Biochemist: The target is an XRE family transcriptional regulator with a cupin sensor, from Bacteroidia.

Target sequence: MKRLGSRIKKKRELLGMPLGEVARLAGISSSALSQIENAKAFPSIITLKSVANAIGSTVGELIGENEMAAPAPIVSDQDKILVDKNETGAALYMLTHREEGRIMGAYQVVLEKGASSGDWMKKHSGQEFSYIVAGEVTFFVDDQTYAMNKGDSLYTNSQKRREVVNSGSSMAEVLWVITPPYF

Starting minibinder: MSKREKIAAILRKAREKLTLKEFGEAIIAFNAYREEKQGPDPGLLNEADPAEAERFFEEFVAER

Structural biologist: The structures and binding effects here, however plausible, are computed rather than measured.

Biochemist: Does Ile28→Tyr in the binder weaken the interaction?

Structural biologist: Yes, predicted binding is far weaker. Ile28, on the binder's second helix, rests against target Lys113 and Gly114. The mutant has no reliable docking arrangement, so perhaps the ring is too bulky there.

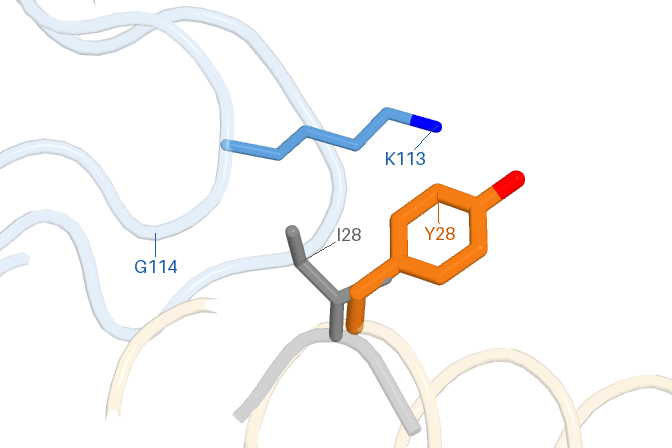
Ile28→Tyr near target Lys113 and Gly114, with the old side chain gray, the new one orange and target residues blue. Dashes in these pictures mark polar contacts in a single prediction; the text follows the consensus of the predictions, so the two can differ.

Biochemist: Does binding get worse or better with Leu44→Asn?

Structural biologist: Worse, by prediction. This binder loop leucine lies against target Glu136 and Asn149. Asparagine leaves the binder's placement uncertain, suggesting that leucine's packing matters even beside polar partners.

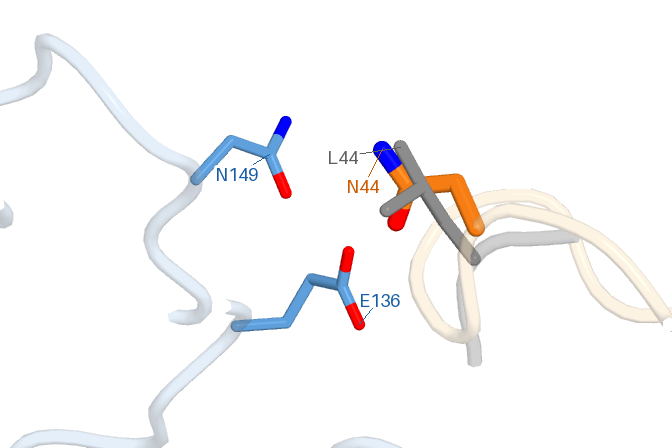
Leu44→Asn beside target Glu136 and Asn149.

Biochemist: True or false: Asn46→Ala would outperform the parent.

Structural biologist: True, by a wide predicted margin, and it becomes the parent. In the binder's loop, Asn46 touches target Ala147 and hydrogen-bonds to target Asn149. Alanine keeps only the backbone hydrogen bond to target Glu136. Binder Arg4 also loses its salt bridge to target Asp152 and now bonds to Asn149. These contacts don't readily explain the gain.

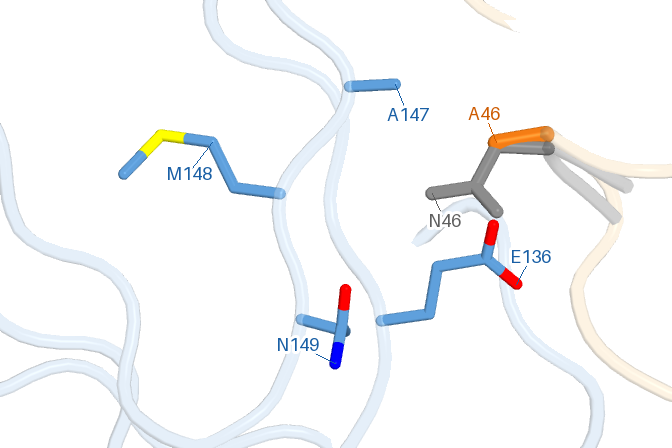
Asn46→Ala with target Glu136, Ala147 and Asn149.

Biochemist: Which way does Asn31→Tyr shift affinity?

Structural biologist: Sharply downward, as modelled. Asn31, on the binder's second helix, hydrogen-bonds to the backbone of target Ser167. No convincing complex emerges with tyrosine, which is probably too long to make that bond.

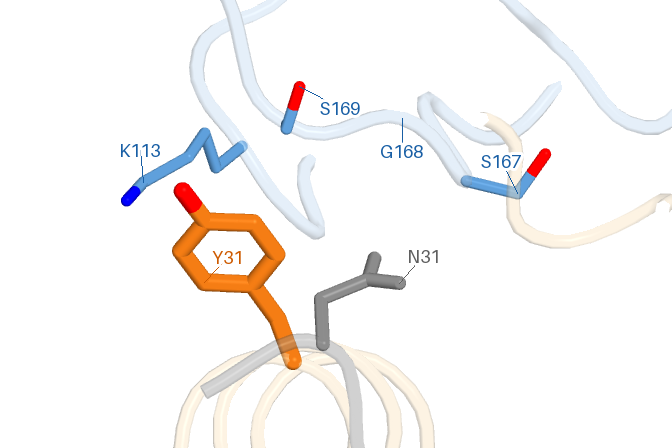
Asn31→Tyr near target Ser167, Gly168 and Ser169.

Biochemist: Does Arg4→Tyr + Leu45→Arg weaken the interaction?

Structural biologist: Yes, it is predicted to weaken greatly. Arg4, on the binder's first helix, hydrogen-bonds to target Asn149, while the loop backbone at Leu45 bonds to target Glu136. The mutant's position is unresolved, and neither change can be blamed alone.

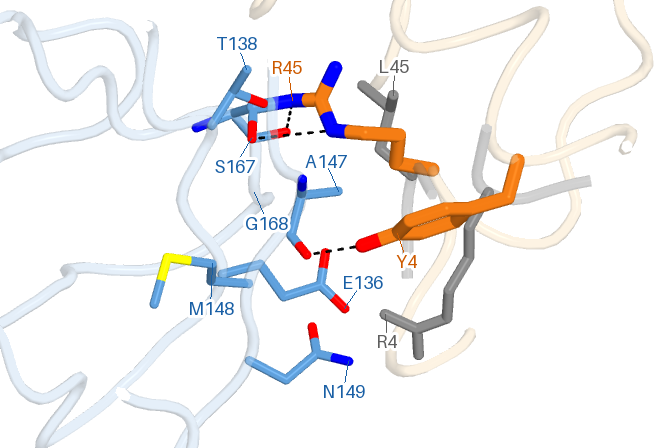
Arg4→Tyr + Leu45→Arg with target Glu136, Asn149 and Ser167.

Biochemist: Is binding worse or better with Arg4→Asp + Ile27→Val?

Structural biologist: Much worse, the predictions say. Valine preserves the second helix's contact with target Ser167, but Asp4 loses the bond to target Asn149 and finds no lasting partner. Binder Arg12 gains a salt bridge to target Asp143 and loses its bond to the target's Gln144 backbone. Either charge reversal or valine's smaller surface could be responsible.

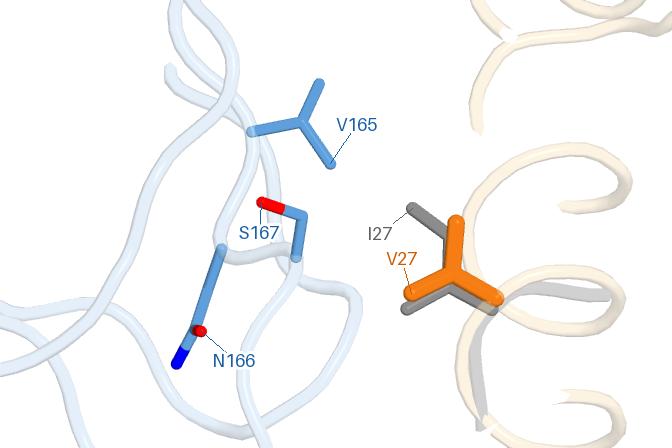
Ile27→Val beside target Val165, Asn166 and Ser167.

Biochemist: True or false: Leu11→Phe + Ile27→Lys would beat the parent.

Structural biologist: False, it is expected to fall far short. Binder Leu11, on the first helix, meets target Thr138, and binder Ile27 meets target Ser167. The mutant docks unreliably, possibly because added bulk or charge disrupts this packing.

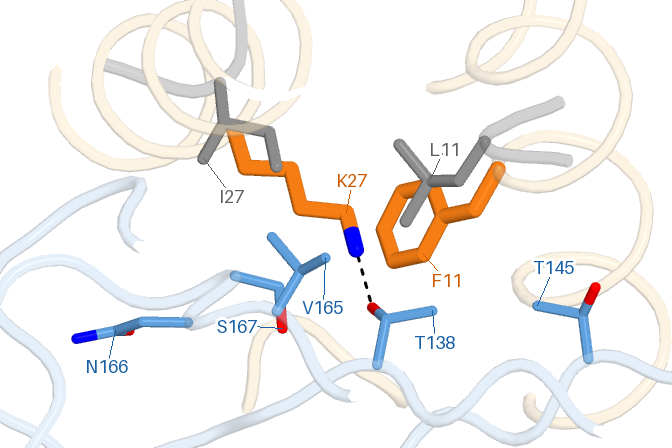
Leu11→Phe + Ile27→Lys with target Thr138, Thr145 and Ser167.

Biochemist: Predict how Arg15→Met + Ile27→Ser shifts affinity.

Structural biologist: Computed affinity drops steeply. Arg15, on the binder's first helix, lies against target Phe140 and forms a salt bridge with target Glu163. Methionine lacks that charge, and serine offers less packing surface than isoleucine. Either could explain why the mutant has no clear placement.

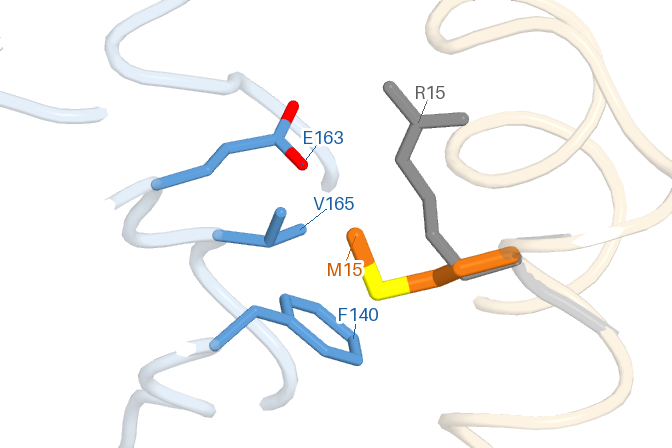
Arg15→Met laid onto the parent's pose, near target Phe140 and Glu163.

Biochemist: Does Leu44→His weaken the interaction?

Structural biologist: Yes, severely in the prediction. Leucine's contacts with target Glu136 and Asn149 give way to an uncertain complex. As with asparagine, a more polar side chain seems a poor substitute.

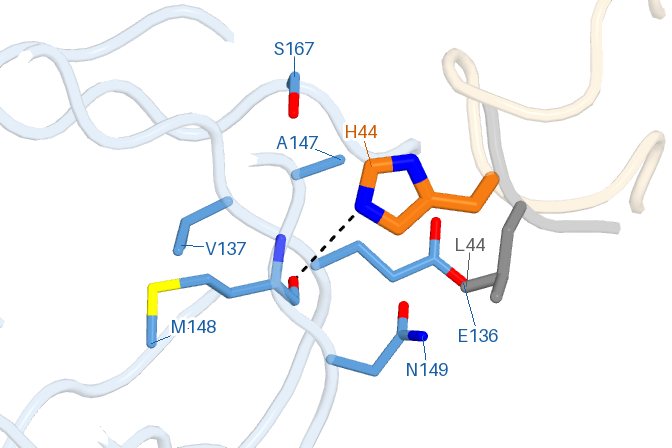
Leu44→His near target Glu136 and Asn149.

Biochemist: Does Gly24→Asp make binding worse or better?

Structural biologist: Far worse, as computed. Gly24, on the binder's second helix, just grazes target Gly114. The mutant finds no dependable fit, and there may be no room for a charged side chain.

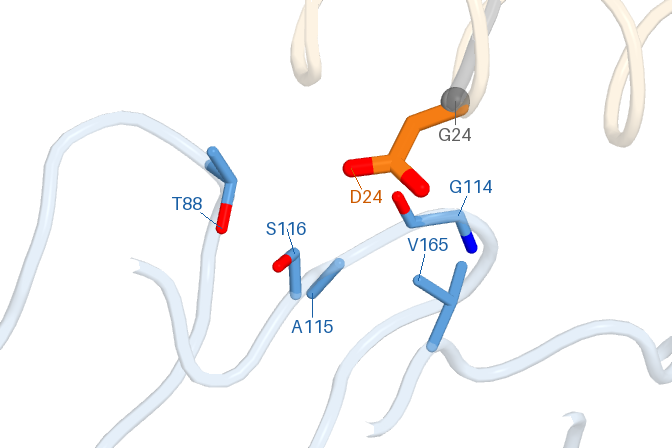
Gly24→Asp laid onto the parent's pose, near target Gly114 and Ser116.

Biochemist: True or false: Leu11→Gly + Leu44→Phe would outperform the parent.

Structural biologist: False, it is predicted to underperform badly. Binder Leu11 covers target Thr138, and binder Leu44 meets target Glu136 and Asn149. Glycine removes a side chain and may loosen the helix, while phenylalanine may crowd the loop. The mutant complex is too uncertain to say which matters.

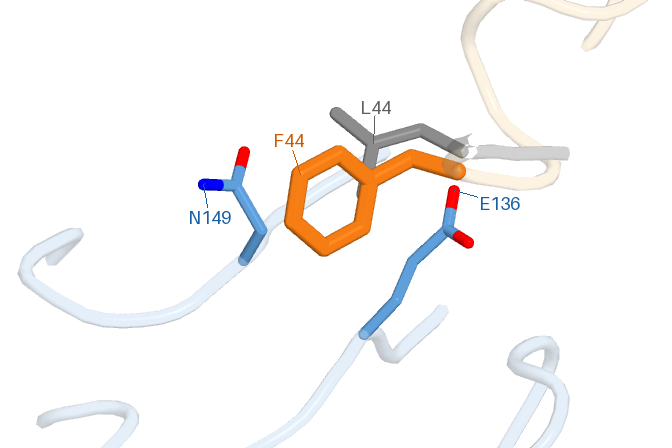
Leu44→Phe laid onto the parent's pose, beside target Glu136 and Asn149.

Biochemist: In which direction does Arg12→Asp + Ile27→Pro move affinity?

Structural biologist: Far downward, by prediction. Arg12, on the binder's first helix, lies against target Phe140, Asp143 and Thr145, hydrogen-bonding to that threonine and the backbone of target Asp142 and Gln144. Aspartate could be repelled by this acidic loop, and proline could distort the second helix. No trustworthy arrangement remains.

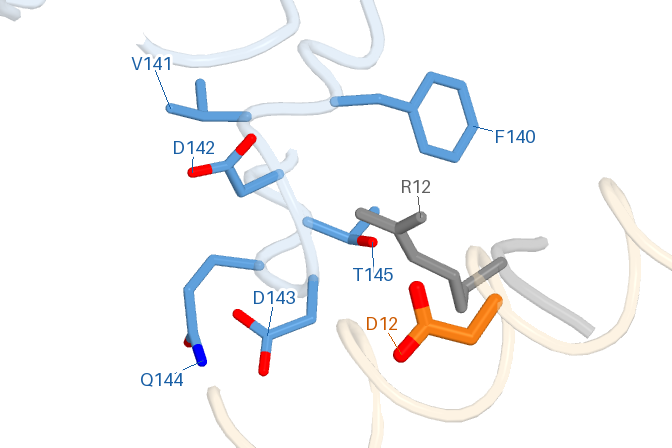
Arg12→Asp laid onto the parent's pose, with target Phe140 through Thr145.

Biochemist: Does Leu45→Tyr weaken the interaction?

Structural biologist: Yes, modelled binding weakens. Tyrosine keeps the backbone bond to target Glu136, leans on target Glu136 and Ser167, and adds hydrogen bonds to the target's Thr138, Ser167 and Val137 backbone. But binder Arg4, Ile28 and Ala46 lose contacts with target Asn149, Gly114 and Glu136, respectively. The local gains seem to cost more elsewhere.

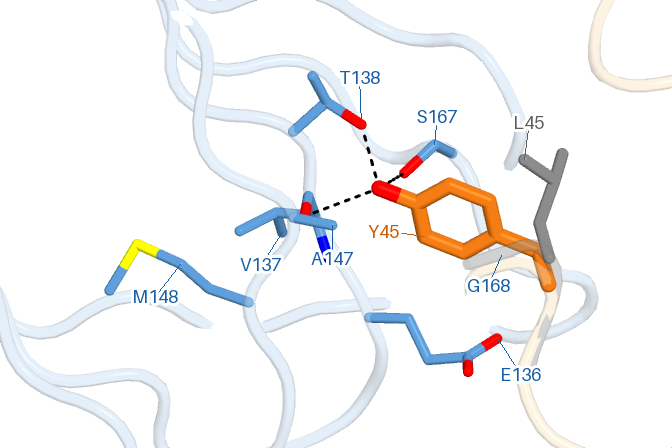
Leu45→Tyr among target Glu136, Val137, Thr138 and Ser167.

Biochemist: Is binding worse or better with Asn31→Arg?

Structural biologist: Much worse, as predicted. Asparagine's bond to the target's Ser167 backbone gives way to an ill-defined complex. Like tyrosine, arginine probably overshoots a site suited to a short amide.

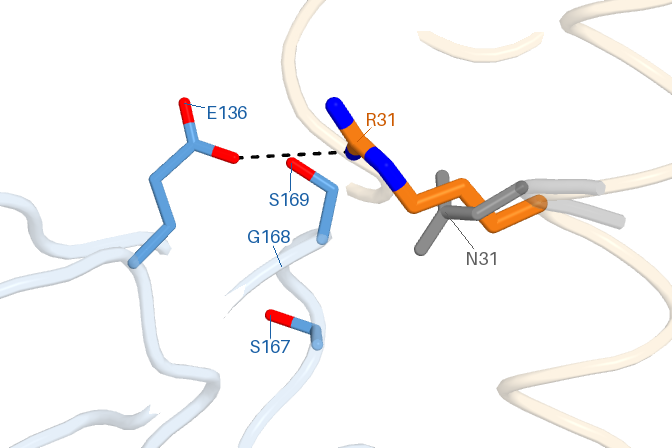
Asn31→Arg near target Ser167, Gly168 and Ser169.

Biochemist: True or false: Ile28→Trp would beat the parent.

Structural biologist: False, its expected binding is far poorer. Tryptophan still touches target Lys113 but loses target Gly114. Together with the tyrosine result, this suggests that large rings fit poorly here.

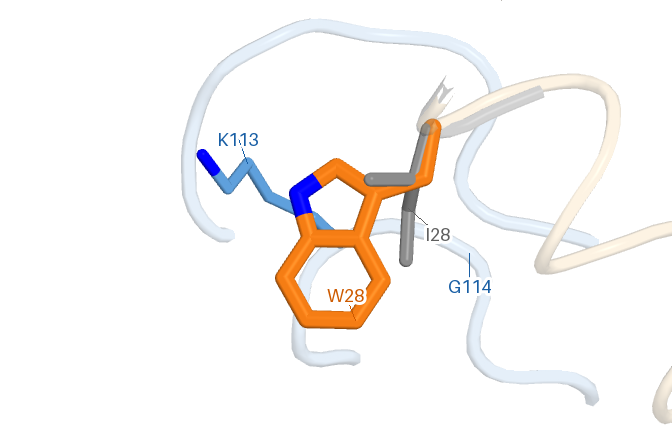
Ile28→Trp beside target Lys113 and Gly114.

Biochemist: Which way does Ala8→Ser + Leu20→Pro shift affinity?

Structural biologist: Upward in the prediction, making this the parent. On the binder's first helix, Ser8 touches target Thr145 as alanine does. On the second, Leu20 rests against target Thr88 and Ser116, whereas proline only brushes these and target Gly114 and Glu163. Binder Arg4 loses its bond to target Asn149, and binder Arg12 its packing against target Thr145. The contacts don't explain the gain, though proline might steady the helix's start.

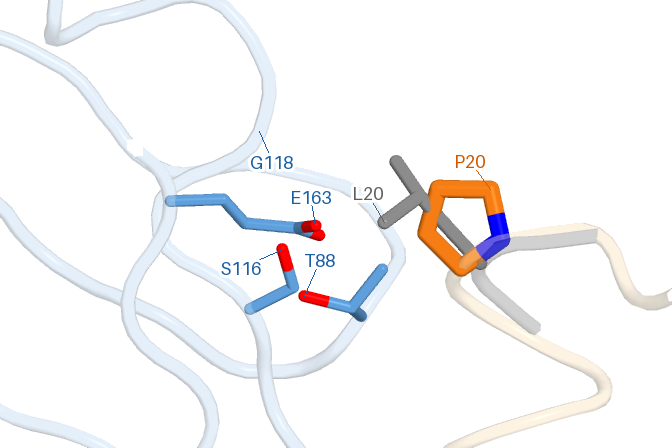
Leu20→Pro near target Thr88, Ser116 and Glu163.

Biochemist: Does Pro20→Leu, keeping Ser8, weaken the interaction?

Structural biologist: Yes, predicted binding weakens. The restored leucine only skims target Thr88, Ser116, Gly118 and Glu163, and binder Arg4 loses a hydrogen bond to the target's Ala147 backbone. Proline itself therefore appears helpful, perhaps through rigidity, since its own contacts are also light.

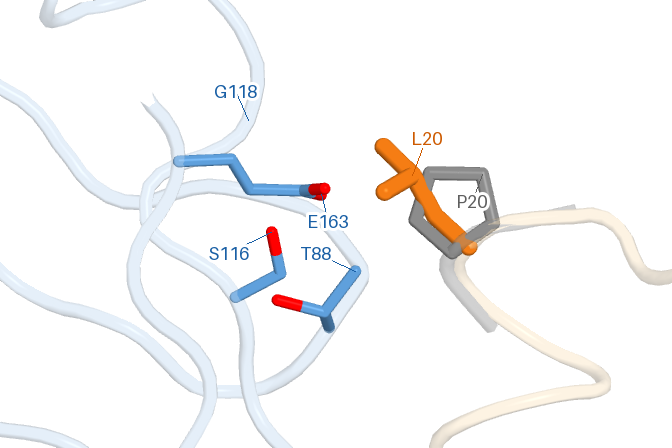
Pro20→Leu near target Thr88, Ser116, Gly118 and Glu163.

Biochemist: Which design is best overall?

Structural biologist: The one carrying Ala8→Ser + Leu20→Pro + Asn46→Ala, predicted to bind far better than the start: MSKREKISAILRKAREKLTPKEFGEAIIAFNAYREEKQGPDPGLLAEADPAEAERFFEEFVAER

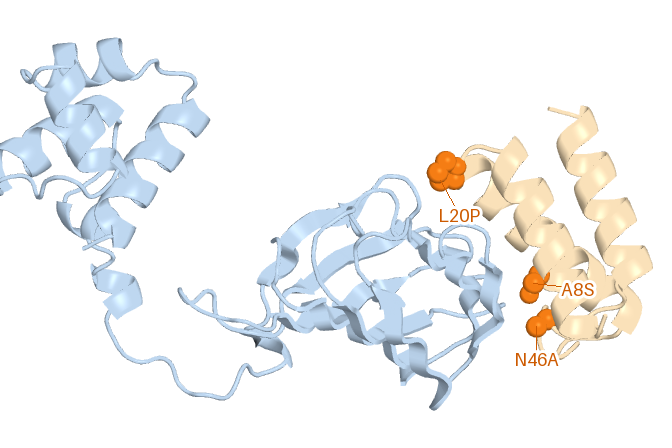
The final complex, with the target pale blue, the binder pale orange and the changed side chains Ser8, Pro20 and Ala46 as orange spheres.

Biochemist: What does this target want from a binder?

Structural biologist: The predictions favor arginines at binder positions 12 and 15, both against target Phe140, with the first bonding to backbone and the second pairing with target Glu163. Hydrophobic side chains supply packing: Leu11 on target Thr138, Phe23 on target Phe140 and Val165, Ile27 on target Ser167, and Ile28 on target Lys113 and Gly114. Of these binder positions, only 28 is changed alone, and 23 is never varied.

They also favor a short amide at binder position 31, leucine at 44, and a loop backbone at 45 and 46 bonded to target Glu136, with binder Arg4 reaching target Ala147. Alanine at 46 and proline at 20 help despite little side-chain contact, while any benefit from Ser8 is unproven. They disfavor large rings at 28, long side chains at 31, aspartate at 24, polar replacements at 44 and tyrosine at 45, whose extra hydrogen bonds come with losses elsewhere.